Client: What is the most distinctive residue at this site?

Consultant: A helical phenylalanine of the target, a bacterial polymerase nucleotidyl transferase domain-containing protein. The structures here are models, so every effect on binding is a prediction, not a measurement.

Client: These are my sequences, numbered sequentially rather than by an antibody scheme.

Target: MAEKLLVDIERSVRELCAERGIPVESVRFFGSRVLGMAQEESDVDIVLVSPAFEGKDIFQRTGMAKGIHRALVKRFKVPFDIVFCSVSDWLHGSSPLLQEIRRVA

Starting nanobody: QVQLVESGGGLVQAGGSLRLSCAASGITDSIELMGWYRQAPGKERELVAGITISIGKTYYADSVKGRFTISRDNAKNTVYLQMNSLKPEDTAVYYCAAMLLDDDDRTYWGQGTQVTVSS

The predicted pose of the binder on its target:
Amino acid sequence: MAEKLLVDIERSVRELCAERGIPVESVRFFGSRVLGMAQEESDVDIVLVSPAFEGKDIFQRTGMAKGIHRALVKRFKVPFDIVFCSVSDWLHGSSPLLQEIRRVA
Amino acid sequence: QVQLVESGGGLVQAGGSLRLSCAASGITDSIELMGWYRQAPGKERELVAGITISIGKTYYADSVKGRFTISRDNAKNTVYLQMNSLKPEDTAVYYCAAMLLDDDDRTYWGQGTQVTVSS
């Protein structure tokens, strides 16, 4: 049941990215919903990996993904957190958060 | 309708430290991203550090990694930039920036605070 929700969410993320011309390398989930600790109000935590984010700072990446967060909240009625990664960030990034996401994804 | 007020800038000797603060006010519950840019005379404004509000993911320019730390006090809608081991090349006006979650994602800017690092 929770896994079907994440499949539907991933499909929506890929559709919303396609509408904006954002190629998707991968969509990964993390946090309480992946770890089986989700409550009804729990956030859905997403890593969106795209080559289009290469060379862009986080403000630029967030602007490229304009409206994705709002569309997901409207459709699924739960809160979302979305991390925008380039392919280089995903493969080579060393931040503690990114290392944790890679370990559990 | 978000207002950003920076503080904590000043004159400091190389090797010294400063802590910048940025307080957000107005309609702040939609803020997803806050951070710091800097602009030296004759140069383009560049990202120094950013932090996502929900999960606390931090972002740093390569030139400041290991020396600067961004953090947030969630209760006060305030972000901080702890700047250690300061160098003359860190001299710039530092601007707080915020981005909201909606279809009109625009960046809100503070007025800036001057940081001057003398050798």

Consultant: That phenylalanine is target Phe59, surrounded by binder Leu33, Tyr37, Leu47, Ala97, Met99 and Thr107. The binder's CDR2 loop lies by target Asp81 and Val83, while CDR3 reaches target Lys66 and His69.

Client: True or false: p.Ser54His with p.Asp103Glu weakens the starting binder.

Consultant: False; predicted binding barely shifts. In CDR2, His54 loses serine's hydrogen bond to target Asp81. In CDR3, Glu103 only brushes target Lys66, where aspartate made a backbone hydrogen bond. Neither bond seems essential, and the starting design remains the current lead.

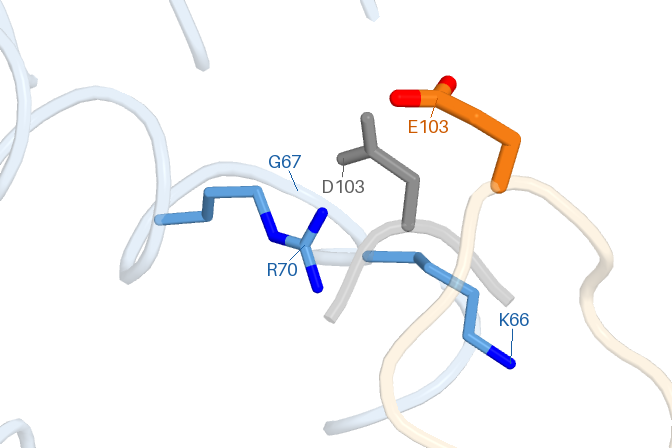
Binder p.Asp103Glu near target Lys66, Gly67 and Arg70, with the old side chain gray, the new one orange and target residues blue. Throughout, dashed lines are the polar contacts of just the one model drawn; the text counts only contacts that most of the models share.

Client: Is the p.Leu33Phe, p.Asp104Glu variant stronger or weaker than the current lead?

Consultant: Far weaker, by prediction. Leu33 in CDR1 rests against target Ile58 and Phe59, while Asp104 in CDR3 grazes target Lys66. The variant has no reliable modeled placement. A ring may fit leucine's space poorly, but the mutations aren't separated.

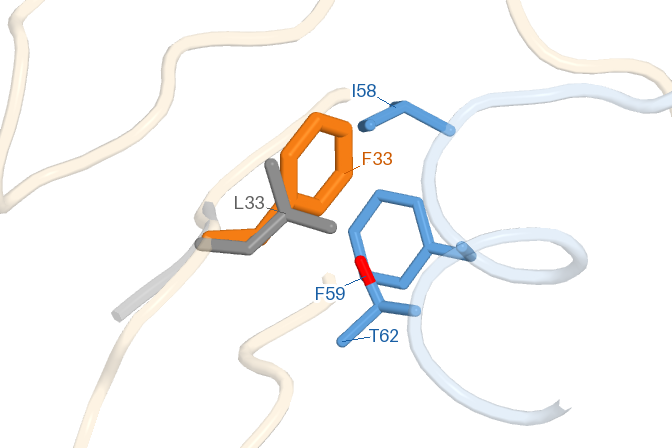
Binder p.Leu33Phe, overlaid on the earlier pose, with target Ile58, Phe59 and Thr62.

Client: What's p.Tyr59Gly likely to do to binding?

Consultant: Likely diminish it. The binder's Tyr59, in CDR2, leans on target Ile58, and with glycine the docking becomes uncertain. Removing the ring presumably takes away useful hydrophobic cover.

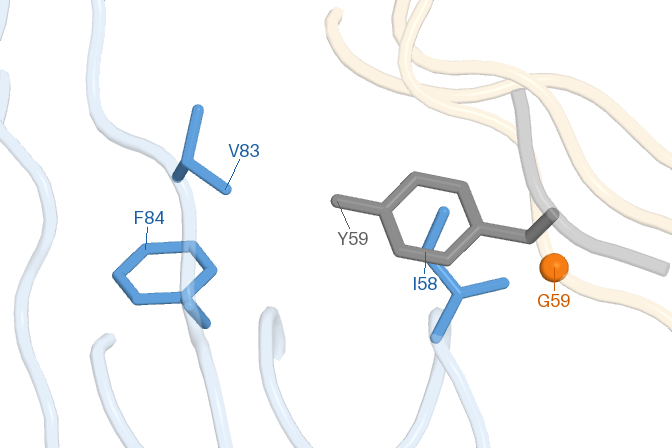
Binder p.Tyr59Gly with target Ile58, Val83 and Phe84.

Client: Does p.Gly35Leu compromise recognition of the target?

Consultant: Yes, severely, in the prediction. Gly35 in CDR1 only skims target Phe59, and the leucine variant finds no convincing pose. Having no side chain here probably leaves room for the target's ring.

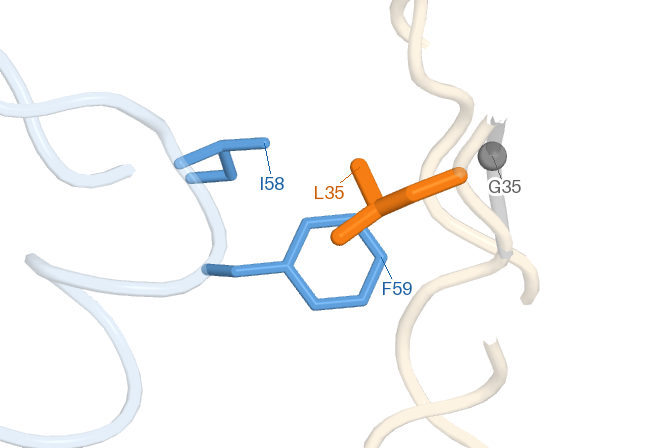
Binder p.Gly35Leu, overlaid on the earlier pose, with target Ile58 and Phe59.

Client: Is p.Asp103Tyr likely to hurt the interaction?

Consultant: No, it probably stays the same. Tyr103 gives up the backbone hydrogen bond to target Lys66, while binder Asp102 comes against target Arg70. This position appears tolerant, and the current lead stands.

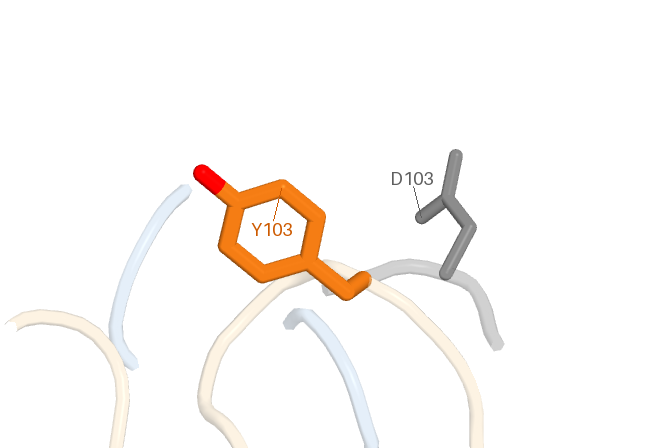
Binder p.Asp103Tyr, with the old binder overlaid on the new pose and no target residue near enough to draw.

Client: I'm deciding whether to order p.Leu33Arg. Does it bind better or worse than the current lead?

Consultant: Much worse; predicted binding drops sharply. Leucine's fit against target Ile58 and Phe59 gives way to an unsettled pose. A long, charged side chain probably suits that nonpolar surface badly.

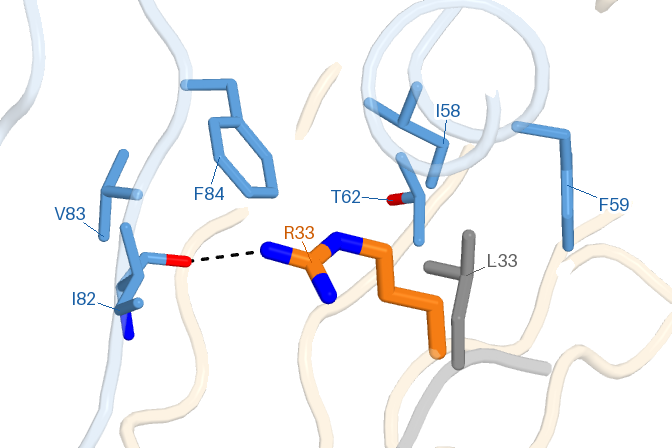
Binder p.Leu33Arg with target Ile58, Phe59, Thr62 and the Ile82 to Phe84 stretch.

Client: True or false: p.Asp104Tyr makes it a weaker binder.

Consultant: False; computed binding hardly moves. Either side chain makes only glancing contact with target Lys66, so this CDR3 position seems peripheral. We keep the starting design.

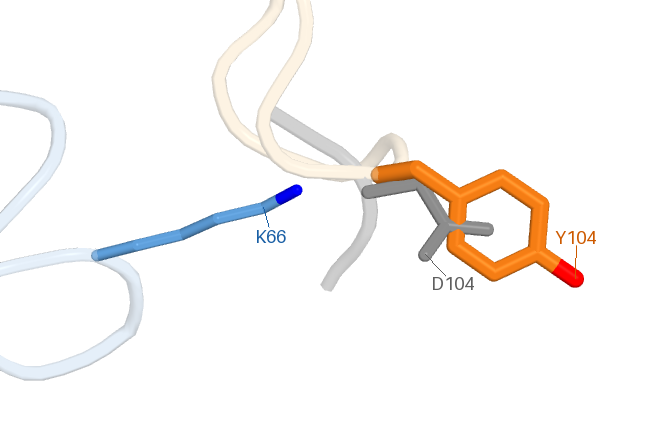
Binder p.Asp104Tyr near target Lys66, with the old binder overlaid on the new pose.

Client: Is the p.Leu101Asp variant stronger or weaker than the current lead?

Consultant: Stronger, the models suggest. Leu101 in CDR3 lay against target His69; aspartate instead makes a backbone hydrogen bond to target Arg70. Binder Glu32 also gains a salt bridge to target Lys66, and binder Asp105 meets target Gly63. An acid plausibly suits this basic patch. This becomes the current lead.

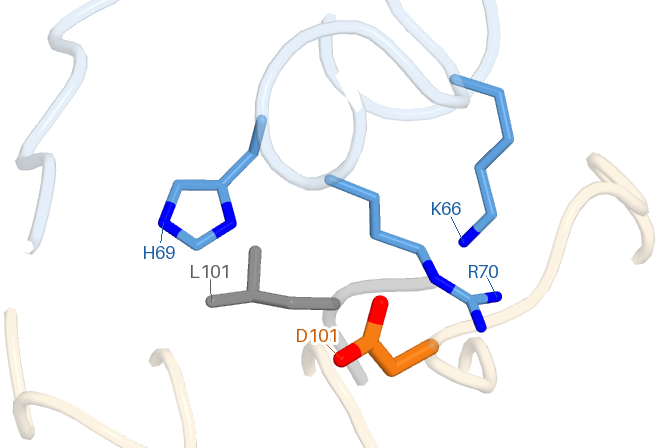
Binder p.Leu101Asp with target Lys66, His69 and Arg70.

Client: What are p.Leu100Gln, p.Asp101Tyr and p.Asp105Arg likely to do together?

Consultant: Likely diminish binding. In CDR3, Gln100 loses a backbone hydrogen bond to target Lys66, and Tyr101 trades the bond to target Arg70 for contact with His69. Arg105 leaves target Gly63 and puts positive charge beside Lys66. Binder Glu32's salt bridge disappears too. Despite hydrogen bonds regained elsewhere, making this loop less acidic may be the cost.

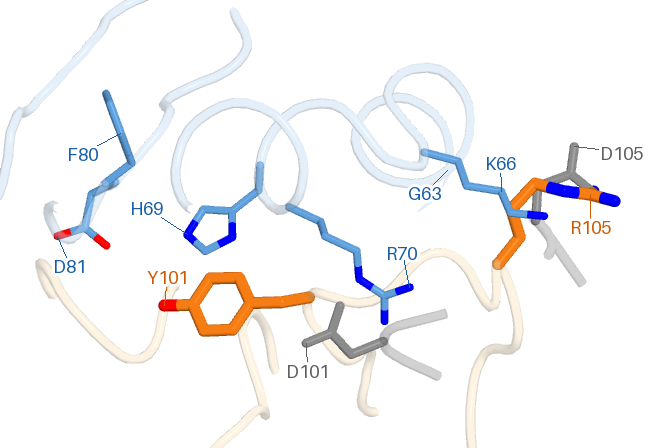
Binder p.Asp101Tyr and p.Asp105Arg with target residues including Gly63, Lys66, His69 and Arg70.

Client: Do p.Met34Phe, p.Gly35Asp and p.Thr107Ile compromise recognition?

Consultant: Yes, predicted recognition suffers badly. Met34 and Gly35 in CDR1 lightly touch target Phe59, and Thr107 in CDR3 sits against it. The variant cannot be placed with confidence. Filling position 35 again is suspect, though the other mutations may contribute.

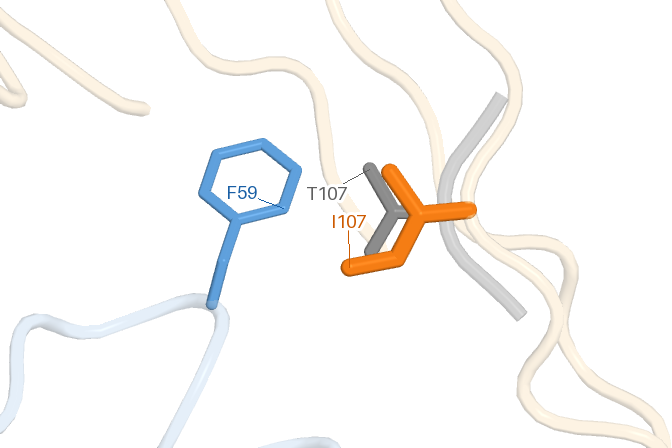
Binder p.Thr107Ile, overlaid on the earlier pose, with target Phe59.

Client: Is p.Ile55Thr with p.Thr107Val likely to hurt the interaction?

Consultant: No, it is expected to help. Thr55 in CDR2 eases away from target Asp81, which isoleucine pressed against. Val107 keeps threonine's contact with target Phe59, replacing a hydroxyl with a methyl that may suit the ring better. Binder Asp101 and Asp103 also gain salt bridges to target Arg70. Both mutations join the current lead and share the credit.

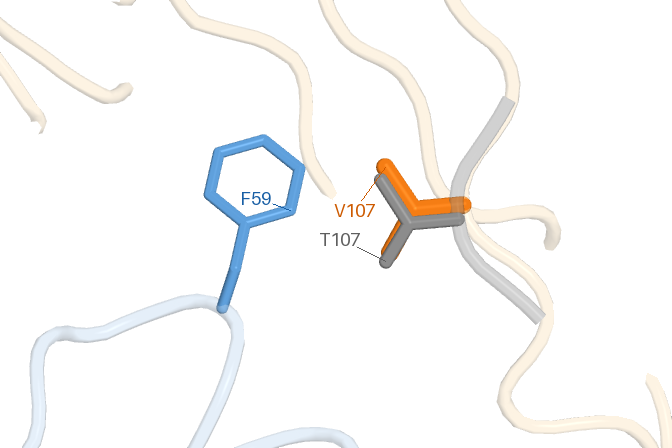
Binder p.Thr107Val beside target Phe59.

Client: Suppose I order p.Ser30Arg, p.Thr52Val and p.Lys57Arg together. Better or worse than the current lead?

Consultant: Better; predicted binding improves. In CDR2, Arg57 keeps the salt bridge to target Asp81 and the contact with Val83 that lysine has in the current lead. Position 52 has no lasting contact either way, and Arg30 in CDR1 brings a like charge near target Arg70, where serine made no firm contact.

Elsewhere, binder Asp101 hydrogen-bonds to target His69 and binder Asp102 pairs backbones with target Gly67, although binder Glu32 and Met99 lose contacts. The mutated residues' own contacts don't explain the gain, but all three carry forward.

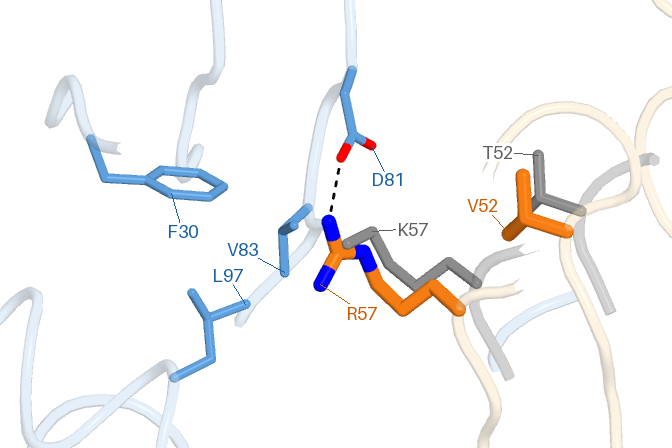
Binder p.Lys57Arg and p.Thr52Val with target Phe30, Asp81, Val83 and Leu97.

Client: True or false: p.Arg57Tyr with p.Tyr59Arg weakens binding.

Consultant: True, it is predicted to become much weaker. Tyr57 touches target Ile58, Val83 and Leu97 but forfeits the salt bridge to Asp81. Arg59 still meets target Ile58 and bridges to Asp89, yet sits near the like-charged target Arg61. The backbone bond to target Gly67 also goes. Charge and ring apparently cannot swap places.

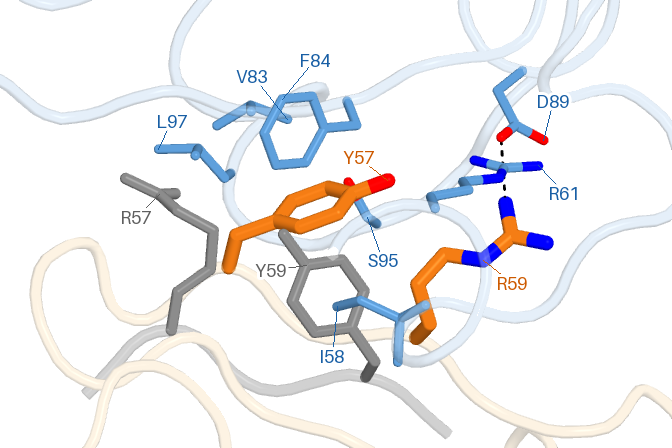
Binder p.Arg57Tyr and p.Tyr59Arg with target residues including Ile58, Arg61, Val83, Asp89 and Leu97.

Client: Is the p.Arg30His, p.Gly35Glu, p.Tyr59Arg variant stronger or weaker than the current lead?

Consultant: Far weaker in the models. Histidine should ease any repulsion from target Arg70, but glutamate may crowd target Phe59, and the tyrosine covering target Ile58 is gone. With no trustworthy pose, these remain inferences.

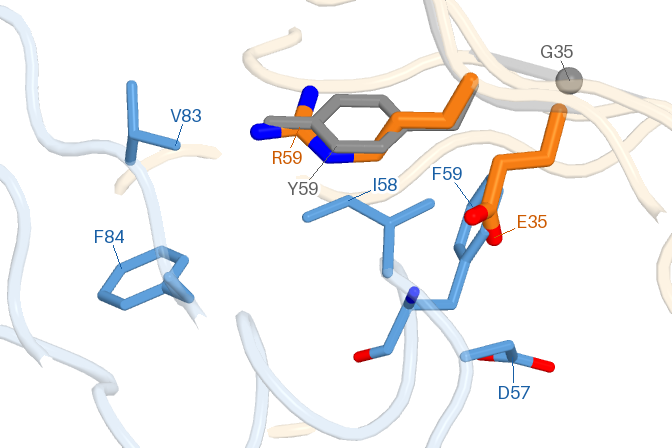
Binder p.Tyr59Arg and p.Gly35Glu, overlaid on the earlier pose, with target Asp57, Ile58, Phe59, Val83 and Phe84.

Client: What's p.Arg30Lys with p.Leu33Ala likely to do?

Consultant: Likely diminish binding greatly. Lys30 loses arginine's proximity to target Arg70. Leu33 spanned target Ile58, Phe59 and Thr62, whereas alanine reaches only Phe59. Binder Leu47 and Met99 gain contacts, but CDR3 loses its bonds to target His69 and Gly67. Alongside the phenylalanine and arginine variants, this suggests position 33 needs leucine's size and nonpolar shape.

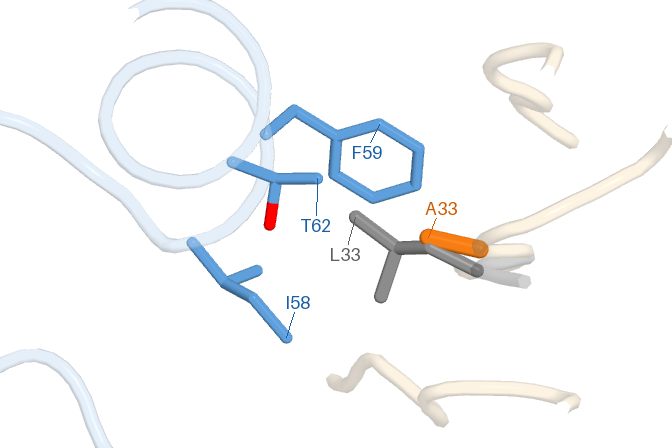
Binder p.Leu33Ala with target Ile58, Phe59 and Thr62.

Client: Do p.Ile53Leu, p.Thr55Val and p.Arg57Phe compromise recognition?

Consultant: Yes, modeled recognition is heavily compromised. In CDR2, position 53 stays without a stable contact, and Val55 meets target Asp81 as threonine did. Phe57 lies against target Ile58, Val83, Leu97 and Leu98 but cannot form the salt bridge to Asp81. Hydrogen bonds appear elsewhere, while the one to target Gly67 vanishes. As with tyrosine, extra hydrophobic contact seems a poor substitute for charge, though neither ring appears as a lone mutation.

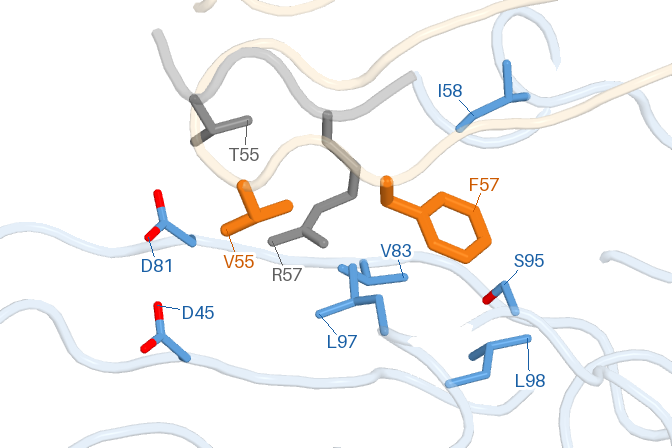
Binder p.Arg57Phe and p.Thr55Val with target residues including Ile58, Asp81, Val83, Leu97 and Leu98.

Client: Which design is best overall?

Consultant: The one carrying p.Ser30Arg, p.Thr52Val, p.Ile55Thr, p.Lys57Arg, p.Leu101Asp and p.Thr107Val. It is predicted to bind far better than the start, with moderate confidence in its interface.

Final nanobody: QVQLVESGGGLVQAGGSLRLSCAASGITDRIELMGWYRQAPGKERELVAGIVISTGRTYYADSVKGRFTISRDNAKNTVYLQMNSLKPEDTAVYYCAAMLDDDDDRVYWGQGTQVTVSS

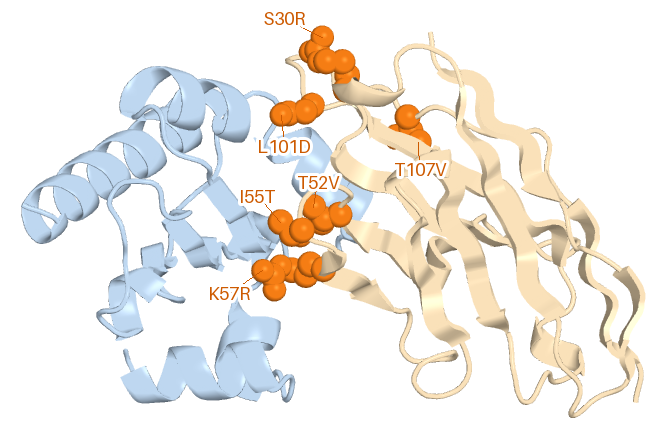
The final complex, with the target pale blue, the binder pale orange and side chains that differ from the start as orange spheres.

Client: So what does this target want from a binder?

Consultant: The predictions favor a close, largely nonpolar fit around target Ile58 and Phe59: binder Leu33, Leu47, Tyr59, Ala97, Met99 and Val107, with Gly35 leaving space and Tyr37 hydrogen-bonding to target Asp57. They favor a positive side chain at binder position 57, facing target Asp81, and an acidic CDR3, particularly Asp101, along target Lys66, His69 and Arg70. Binder positions 103 and 104 look forgiving.

They disfavor a side chain at binder position 35, resizing or charging Leu33, and removing the binder's Tyr59 ring. More tentatively, because these mutations came in combinations, they also disfavor an aromatic at binder position 57 and positive charge beside target Lys66.